Engineer: The target is a CinA family protein from Gammaproteobacteria: MPETEIVRICEHIGIRLRELGGHLVTVESCTGGGIAWHITSVSGSSDWFDRSLVTYSNRAKTELAGVPEVLIDEHGAVSEQTAVAMAEGGMAFSGADFALSVTGIAGPDGGSEEKPVGTVCFAWSHRGPGDFRVVETDTRRFPGSRNDVRLASILHALAGFSSMLDRVGNRQGS

The starting binder is a nanobody: QVQLQESGGGLVQAGGSLRLSCAASGNILRSIIMGWYRQAPGKEREFVAAILWSGITVYADSVKGRFTISRDNAKNTVYLQMNSLKPEDTAVYYCASGAGRYWGQGTQVTVSS

Backbone model:
């Protein structure tokens, strides 16, 4: 059950972020606020979740998250470069310690040969010890309907973030 | 509030080089995504280059291959290396953050023929 798994992941994220003393910002496009919706369905999420920027249009990516227009023109709105700029911008405007971003083609339209429907790009960003910023990225192609792609994107974004938090915590313990 | 201070402008002959610097201070979280814009007299301000904290860069077509943007995150400073300068590069160059949300005061670059 994806909803049950999402709740479990959000609870784990909350435990890790309380331990680290950090806050999360999300920057969403194709998921339309669904990541924030699922996070805020978990009791106590206000302790660690700061805000979401729903940058659905290219203009919103620039105006809300500071994504350079030329970066979108060159790499496309669905690209790891744009996802990185979204995550970095979210941290810059919010002051949050952690960010995740999602931009993709949920369909049924909007795909191309190079980036077919179901293509979704992710970035996860945090402040590292001694570093100001550490960024991880991923690109996936999810099957199914528009809702299937959106739900898979939400799950992947949260699971990837949870895994990154485990690595951050384990580095402190090792 | 972030403060952005440009330096390195001046007069140079066509074909020459200049290096601009932009130091960010104050709320440096506003300086994660940094860029350069320029404005010639009587023209609109135009994009030149931008750099993300991660080091990803983008350039306007008119400067690709001639200009290089870089940053030193330890110093909160962004640089624009301008090579093979042309008279049409003459402008006031502005450092900016947040895709033009915050601006420096500008530095004049004049390229003589």
């Amino acid at each position: 059950m994806p909803e049950t798994e999402i709740v479990r992941i959000c609870e784990h994220i909350g435990i890790r972020l309380r331990e680290l003393g950090g806050h999360l910002v999300t920057v969403e496009s194709c998921t339309g606020g669904g990541i924030a919706w699922h996070i805020t369905s978990v009791s106590g999420s206000s302790d660690w979740f700061d805000r979401s920027l729903v940058t659905y249009s290219n203009r919103a990516k620039t105006e809300l998250a500071g994504v350079p227009e030329v970066l979108i023109d060159e790499h496309g709105a669905v690209s790891e470069q744009t996802a990185v700029a979204m995550a970095e911008g979210g941290m810059a405007f919010s002051g949050a310690d952690f960010a995740l971003s999602v931009t993709g083609i949920a369909g049924p339209d909007g795909g191309s040969e190079e980036k077919p429907v179901g293509t979704v790009c992710f970035a996860w960003s945090h402040r590292g010890p001694g570093d100001f910023r550490v960024v991880e990225t991923d690109t996936r192609r999810f099957p199914g309907s528009r809702n299937d792609v959106r739900l898979a994107s939400i799950l992947h974004a949260l699971a990837g973030f949870s895994s990154m938090l485990d690595r951050v915590g384990n580095r402190q313990g090792s | 509030q972030v403060q952005l201070q440009e330096s390195g402008g001046g007069l140079v002959q066509a074909g020459g080089s200049l290096r601009l610097s932009c130091a960010a201070s104050g709320n440096i979280l506003r300086s994660i995504i940094m860029g350069w814009y320029r404005q010639a007299p009587g023209k609109e301000r135009e994009f030149v280059a931008a750099i993300l904290w991660s080091g990803i860069t983008v350039y306007a077509d008119s400067v690709k291959g001639r200009f290089t943007i870089s940053r030193d995150n330890a110093k909160n400073t962004v640089y624009l290396q301008m090579n093979s300068l042309k008279p049409e590069d003459t402008a006031v160059y502005y450092c900016a953050s947040g895709a033009g949300r915050y601006w420096g005061q500008g530095t004049q670059v004049t390229v003589s023929s």

Where do they meet?

Analyst: On a largely helical patch. Every structure and outcome here is computed from modelled interfaces, not measured. Numbering is sequential along each chain, with no antibody scheme.

In the binder's CDR1, L29 and I32 lie against target F132, I33 touches target P68, A85 and E88, and R30 hydrogen-bonds to the backbone of target F93. In CDR2, W53 and S54 hydrogen-bond to target E88, while A50, L52, I56 and V58 cover a hydrophobic stretch of target P68, V70, L71, V84 and A85. CDR3 sits by target G66 and F93. This design is the first reference.

Engineer: What does A50W+L52K+W53Q+G98L do?

Analyst: It is predicted to be strongly deleterious, and no reliable pose emerges. L52K puts a charge where leucine meets target L71, V84 and A85, and W53Q removes the ring lying against target F132 and R133. Either could hurt, but the four edits cannot be separated.

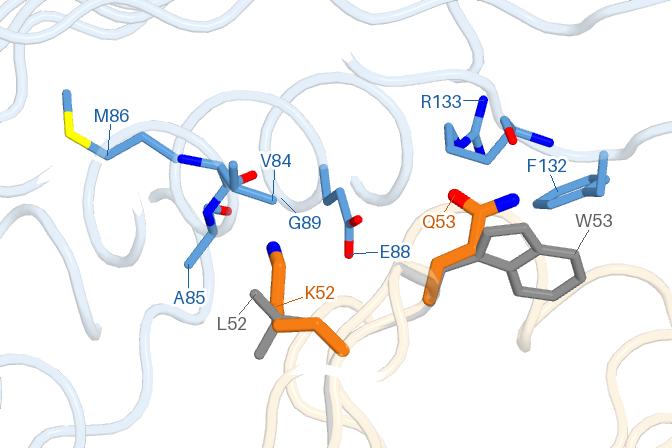
L52K+W53Q laid onto the reference pose near target V84, E88 and F132, with old side chains gray, new ones orange and target residues blue. Dashes in these pictures mark polar contacts in a single prediction; the discussion ignores those that don't recur across predictions.

Engineer: And L29Y+I32L+A50I+S54N?

Analyst: That mutant underperforms in silico. The pose shifts, and binder N54 keeps neither of serine's hydrogen bonds to target E88, although binder S31 and the L32 backbone now bond to it. Binder Y29 only grazes target D131 and R133. Those losses may outweigh the new bonds.

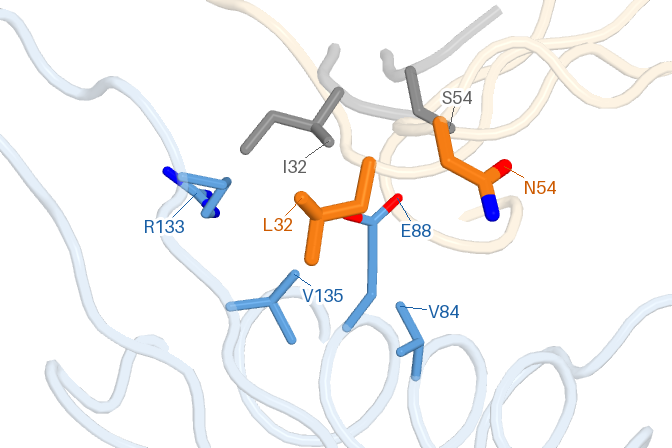
I32L+S54N near target V84, E88, R133 and V135, with the old binder laid onto the new pose.

Engineer: How about I32G+A50L+L52G+G98R?

Analyst: The calculation strongly disfavors it and cannot place the binder with confidence. Binder I32 and L52 both flank target E88 in the reference. Glycines remove that packing and make the loops more flexible, which plausibly contributes.

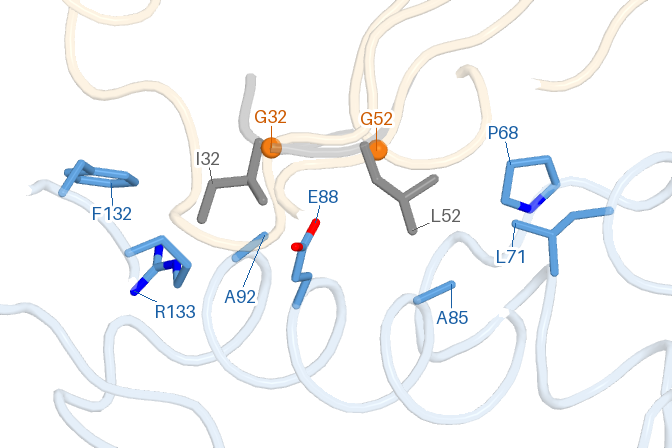
L52G+I32G laid onto the reference pose near target L71, A85, E88 and A92.

Engineer: What happens with W53Y+I56M+V58Y?

Analyst: It underperforms by a wide margin in silico. With no dependable pose, the cause is unclear. The edits shrink the ring beside target F132 and R133, and replace branched side chains facing target V84, V70 and L71, so shape may matter beyond hydrophobicity.

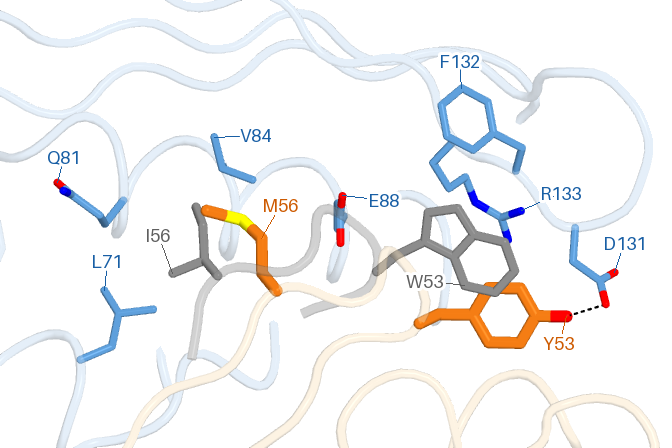
W53Y+I56M near target Q81, V84, F132 and R133.

Engineer: And R30N+S54V+I56P+V58R?

Analyst: This is predicted to be highly deleterious, with no settled placement. Asparagine may be too short to bond to the backbone of target F93, proline constrains CDR2, and arginine brings charge to target V70 and L71. None is isolated as the cause.

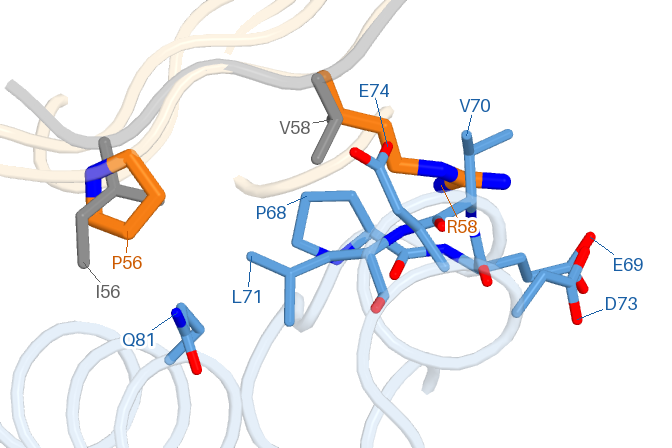
V58R+I56P laid onto the reference pose near target V70, L71, E74 and Q81.

Engineer: What about L29F+S31L+G98A+A99L?

Analyst: It outperforms the reference in silico and replaces it. Binder L99 reaches target A65 and F93 as well as G66, and binder A98 now rests on G66 too. Binder R30 adds contact with target A92 and a bond to the target's S94 backbone. Binder F29 loses target F132, and binder L31 makes no lasting contact. Fuller CDR3 packing is a plausible explanation, though all four edits come together.

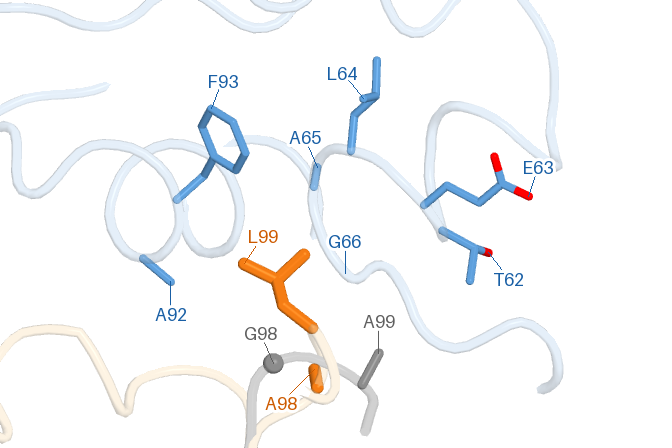
A99L+G98A near target A65, G66 and F93, with the old binder laid onto the new pose.

Engineer: What does V58A do on that background?

Analyst: It is strongly disfavored by the calculation. Alanine still touches target V70 and L71 but loses P68, and binder R30, in another loop, loses its bonds to the target backbone. Valine's two extra methyl groups may help seat the whole binder.

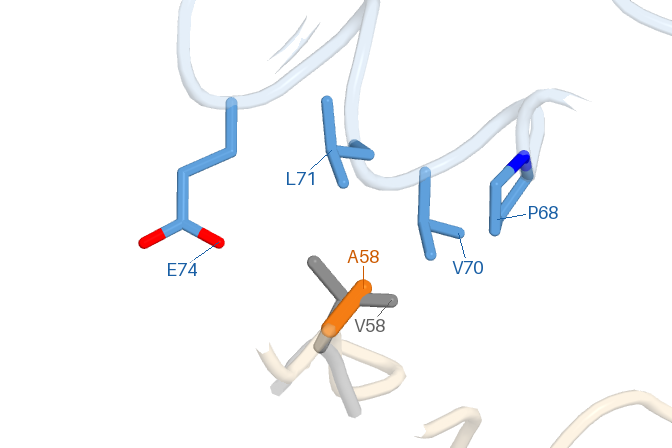
V58A beside target P68, V70, L71 and E74.

Engineer: And F29E+R30Y+V58H?

Analyst: The mutant underperforms severely in silico and has no trustworthy pose. It gives up the ring against target G95 and R127, the arginine bonding to target F93 and S94, and the valine on the hydrophobic stretch. Any of these could matter.

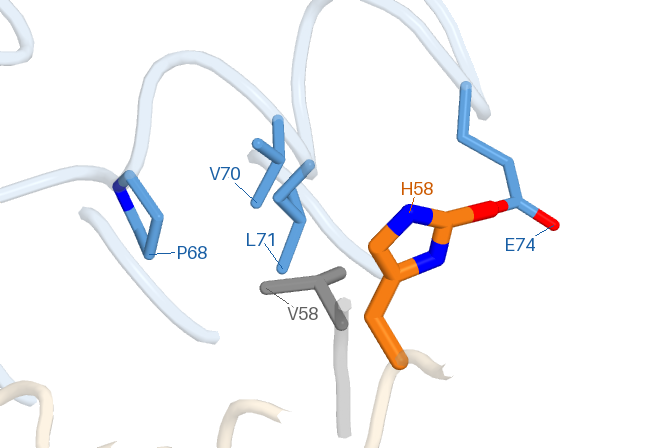
V58H beside target P68, V70, L71 and E74.

Engineer: How does A98Y fare?

Analyst: It is predicted to be strongly deleterious. Tyrosine keeps target G66 and adds P68, but binder R30 loses its contact with target A92 and both bonds to the target backbone. The large ring may disturb how the binder sits, so a local gain costs contacts elsewhere.

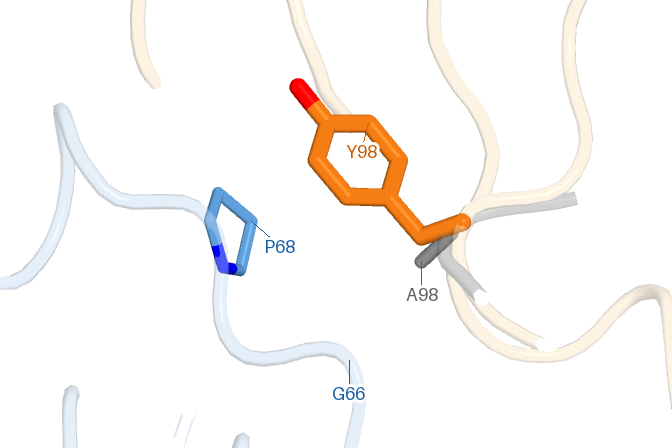
A98Y beside target G66 and P68.

Engineer: What about F29H+L52F+Y59A?

Analyst: The calculation heavily disfavors it. The pose shifts, and binder F52 gains target P68 but loses L71 and V84. Binder A59 loses tyrosine's faint touch on target V70. Binder H29 hydrogen-bonds to target G95, A96 and D97, yet binder R30 loses its bonds. The new polar contacts apparently cannot compensate.

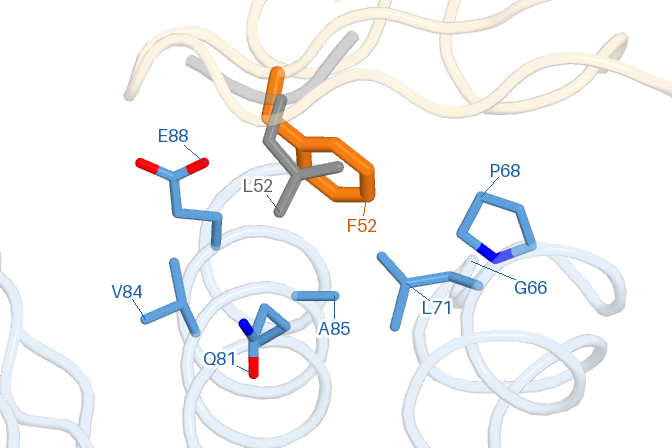
L52F among target P68, L71, V84, A85 and E88.

Engineer: And I32V+L52V+S54R+L99R?

Analyst: In silico, it greatly underperforms. The shorter valines cover less: binder V32 loses target M91 and F132, and binder V52 keeps only target A85. Binder R54 loses the bonds to target E88. Binder R99 gains one to the backbone of target E63, probably too little to offset a thinner central interface.

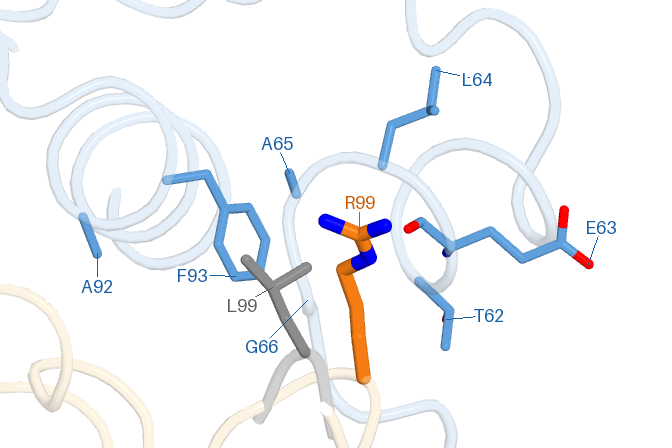
L99R near target E63, G66 and F93.

Engineer: What comes of I32Y+S54D+I56L?

Analyst: It is predicted to be very deleterious, and no convincing pose is found. Aspartate would put negative charge beside target E88, and tyrosine may crowd the same area. Both are inferences, and the part played by I56L is unknown.

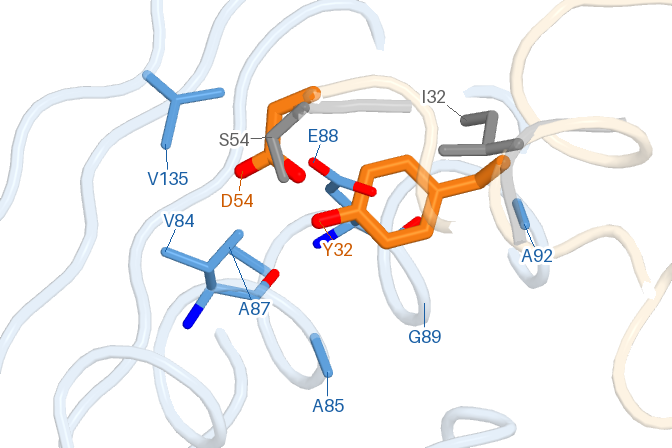
I32Y+S54D laid onto the reference pose near target V84, E88, A92 and V135.

Engineer: What does I32K do?

Analyst: It is favored by the calculation and becomes the reference. Lysine lies against target E88, M91 and A92 but loses F132. Binder L99 gains target A92, while binder R30 loses that residue and its bond to target S94. Positive charge near the glutamate could help, but no salt bridge appears, and the contacts do not clearly explain the gain.

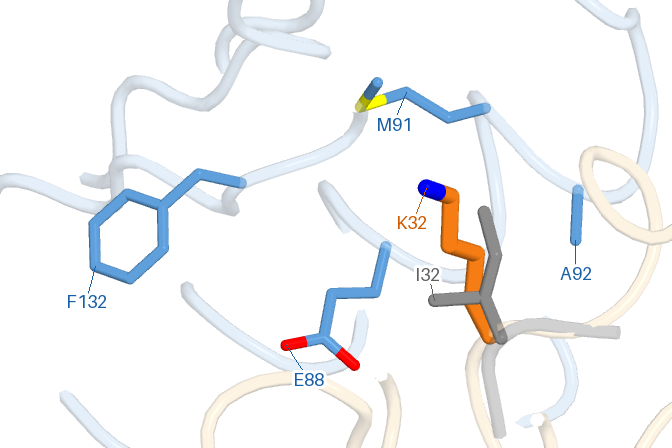
I32K beside target E88, M91, A92 and F132.

Engineer: And K32L+S54A+L99P?

Analyst: This mutant is predicted to be beneficial and is carried forward as the reference. Binder P99 trades target A92 for L64 and G89 while keeping A65, G66 and F93. Its compact ring may suit a surface where glycines leave the backbone exposed. Binder L32 adds target R133, which also bonds to the backbone of binder F29. Binder A54 keeps its backbone bond to target E88, so the serine hydroxyl is dispensable in this combination. No single edit can take the credit.

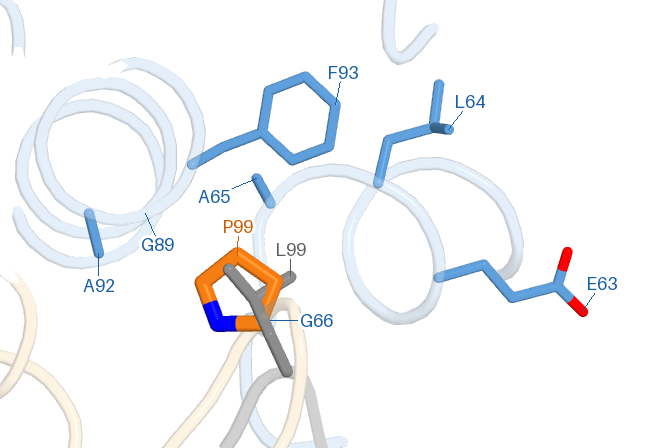
L99P among target L64, A65, G66, G89 and F93.

Engineer: How about F29M?

Analyst: It is predicted to be about neutral, so the reference stays. Phenylalanine contacts target R127 and bonds through its backbone to target R133, whereas methionine only brushes both. Those contacts seem to contribute little.

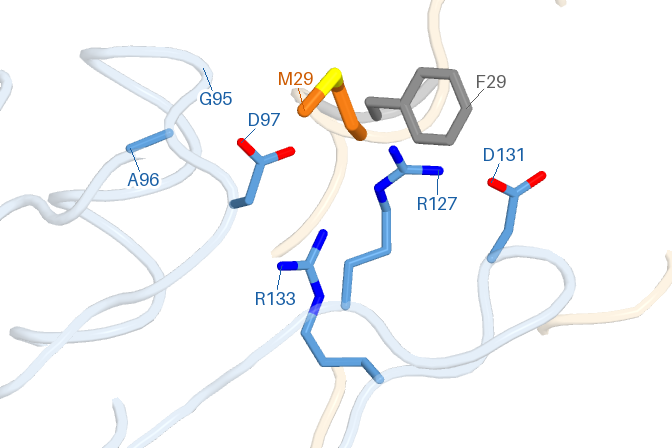
F29M near target G95, R127 and R133.

Engineer: What about F29L+I33F+P99R?

Analyst: The calculation disfavors it by a large margin. Binder R99 merely skims target A92 and F93, giving up proline's broad contact. Binder F33 exchanges target P68 for G66 and G89, binder L29 moves to target G95 and F132, and binder R30 loses its bond to target F93. Lost CDR3 packing probably contributes, though the extra bulk at binder position 33 may too.

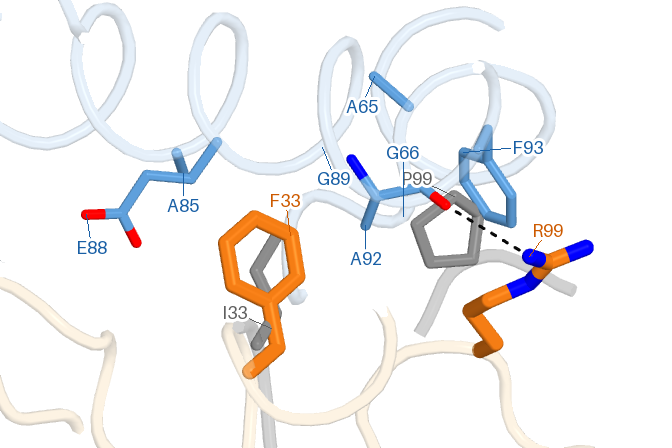
I33F+P99R near target G66, A85, E88, G89 and F93.

Engineer: And F29S+R30Y+A54T?

Analyst: It underperforms the reference in silico. Binder Y30 keeps target A92 but loses the bond to F93, and binder S29 touches target G95 instead of R127 and R133. Binder T54 retains its backbone bond to target E88 and adds V84 and V135. The losses thus appear in CDR1, though the edits are not separated.

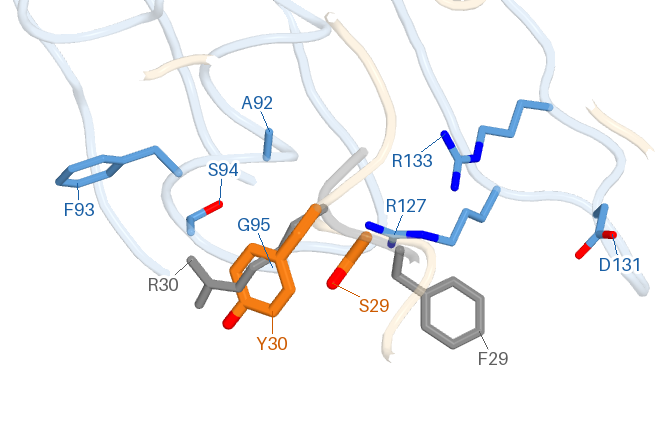
F29S+R30Y near target A92, F93, G95, R127 and R133.

Engineer: Which design is best overall?

Analyst: The reference produced by K32L+S54A+L99P: QVQLQESGGGLVQAGGSLRLSCAASGNIFRLLIMGWYRQAPGKEREFVAAILWAGITVYADSVKGRFTISRDNAKNTVYLQMNSLKPEDTAVYYCASAPGRYWGQGTQVTVSS

It differs from the start by L29F+S31L+I32L+S54A+G98A+A99P and far outperforms it in silico, with a confidently predicted interface.

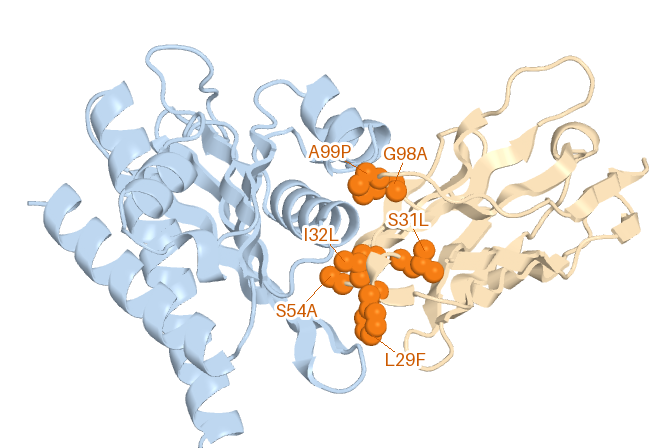
The final complex, with the target pale blue, the binder pale orange and side chains that differ from the start as orange spheres.

Engineer: So what does this target want from a binder?

Analyst: The predictions favor closely fitted, mostly aliphatic side chains around a few hydrogen bonds. At the center, the backbones of binder W53 and A54 bond to target E88, with the tryptophan ring against target F132 and R133. Small residues at binder position 54 preserve that bonding, while the mutants carrying asparagine or arginine there lose it. Binder position 32 accommodates lysine or, in the final combination, leucine against target E88, M91 and A92.

Binder I33, L52, I56 and V58 cover the hydrophobic stretch, with the clearest evidence for valine at 58. In CDR3, the favored pair is a small A98 and a compact P99 over target G66 and its neighbors. Binder R30 bonds to the backbone of target F93 in every reference, and several disfavored mutants lose that bond. Binder position 29 accepts phenylalanine or methionine. The framework adds F47 against target V70 and a salt bridge from K64 to target E74, neither probed by an edit.

The predictions argue most directly against alanine at binder position 58 and tyrosine at 98. With less certainty, because the edits come in groups, they disfavor replacing binder R30, L52 or W53, putting arginine at 99, placing an acid beside target E88, or bringing charge onto the hydrophobic stretch.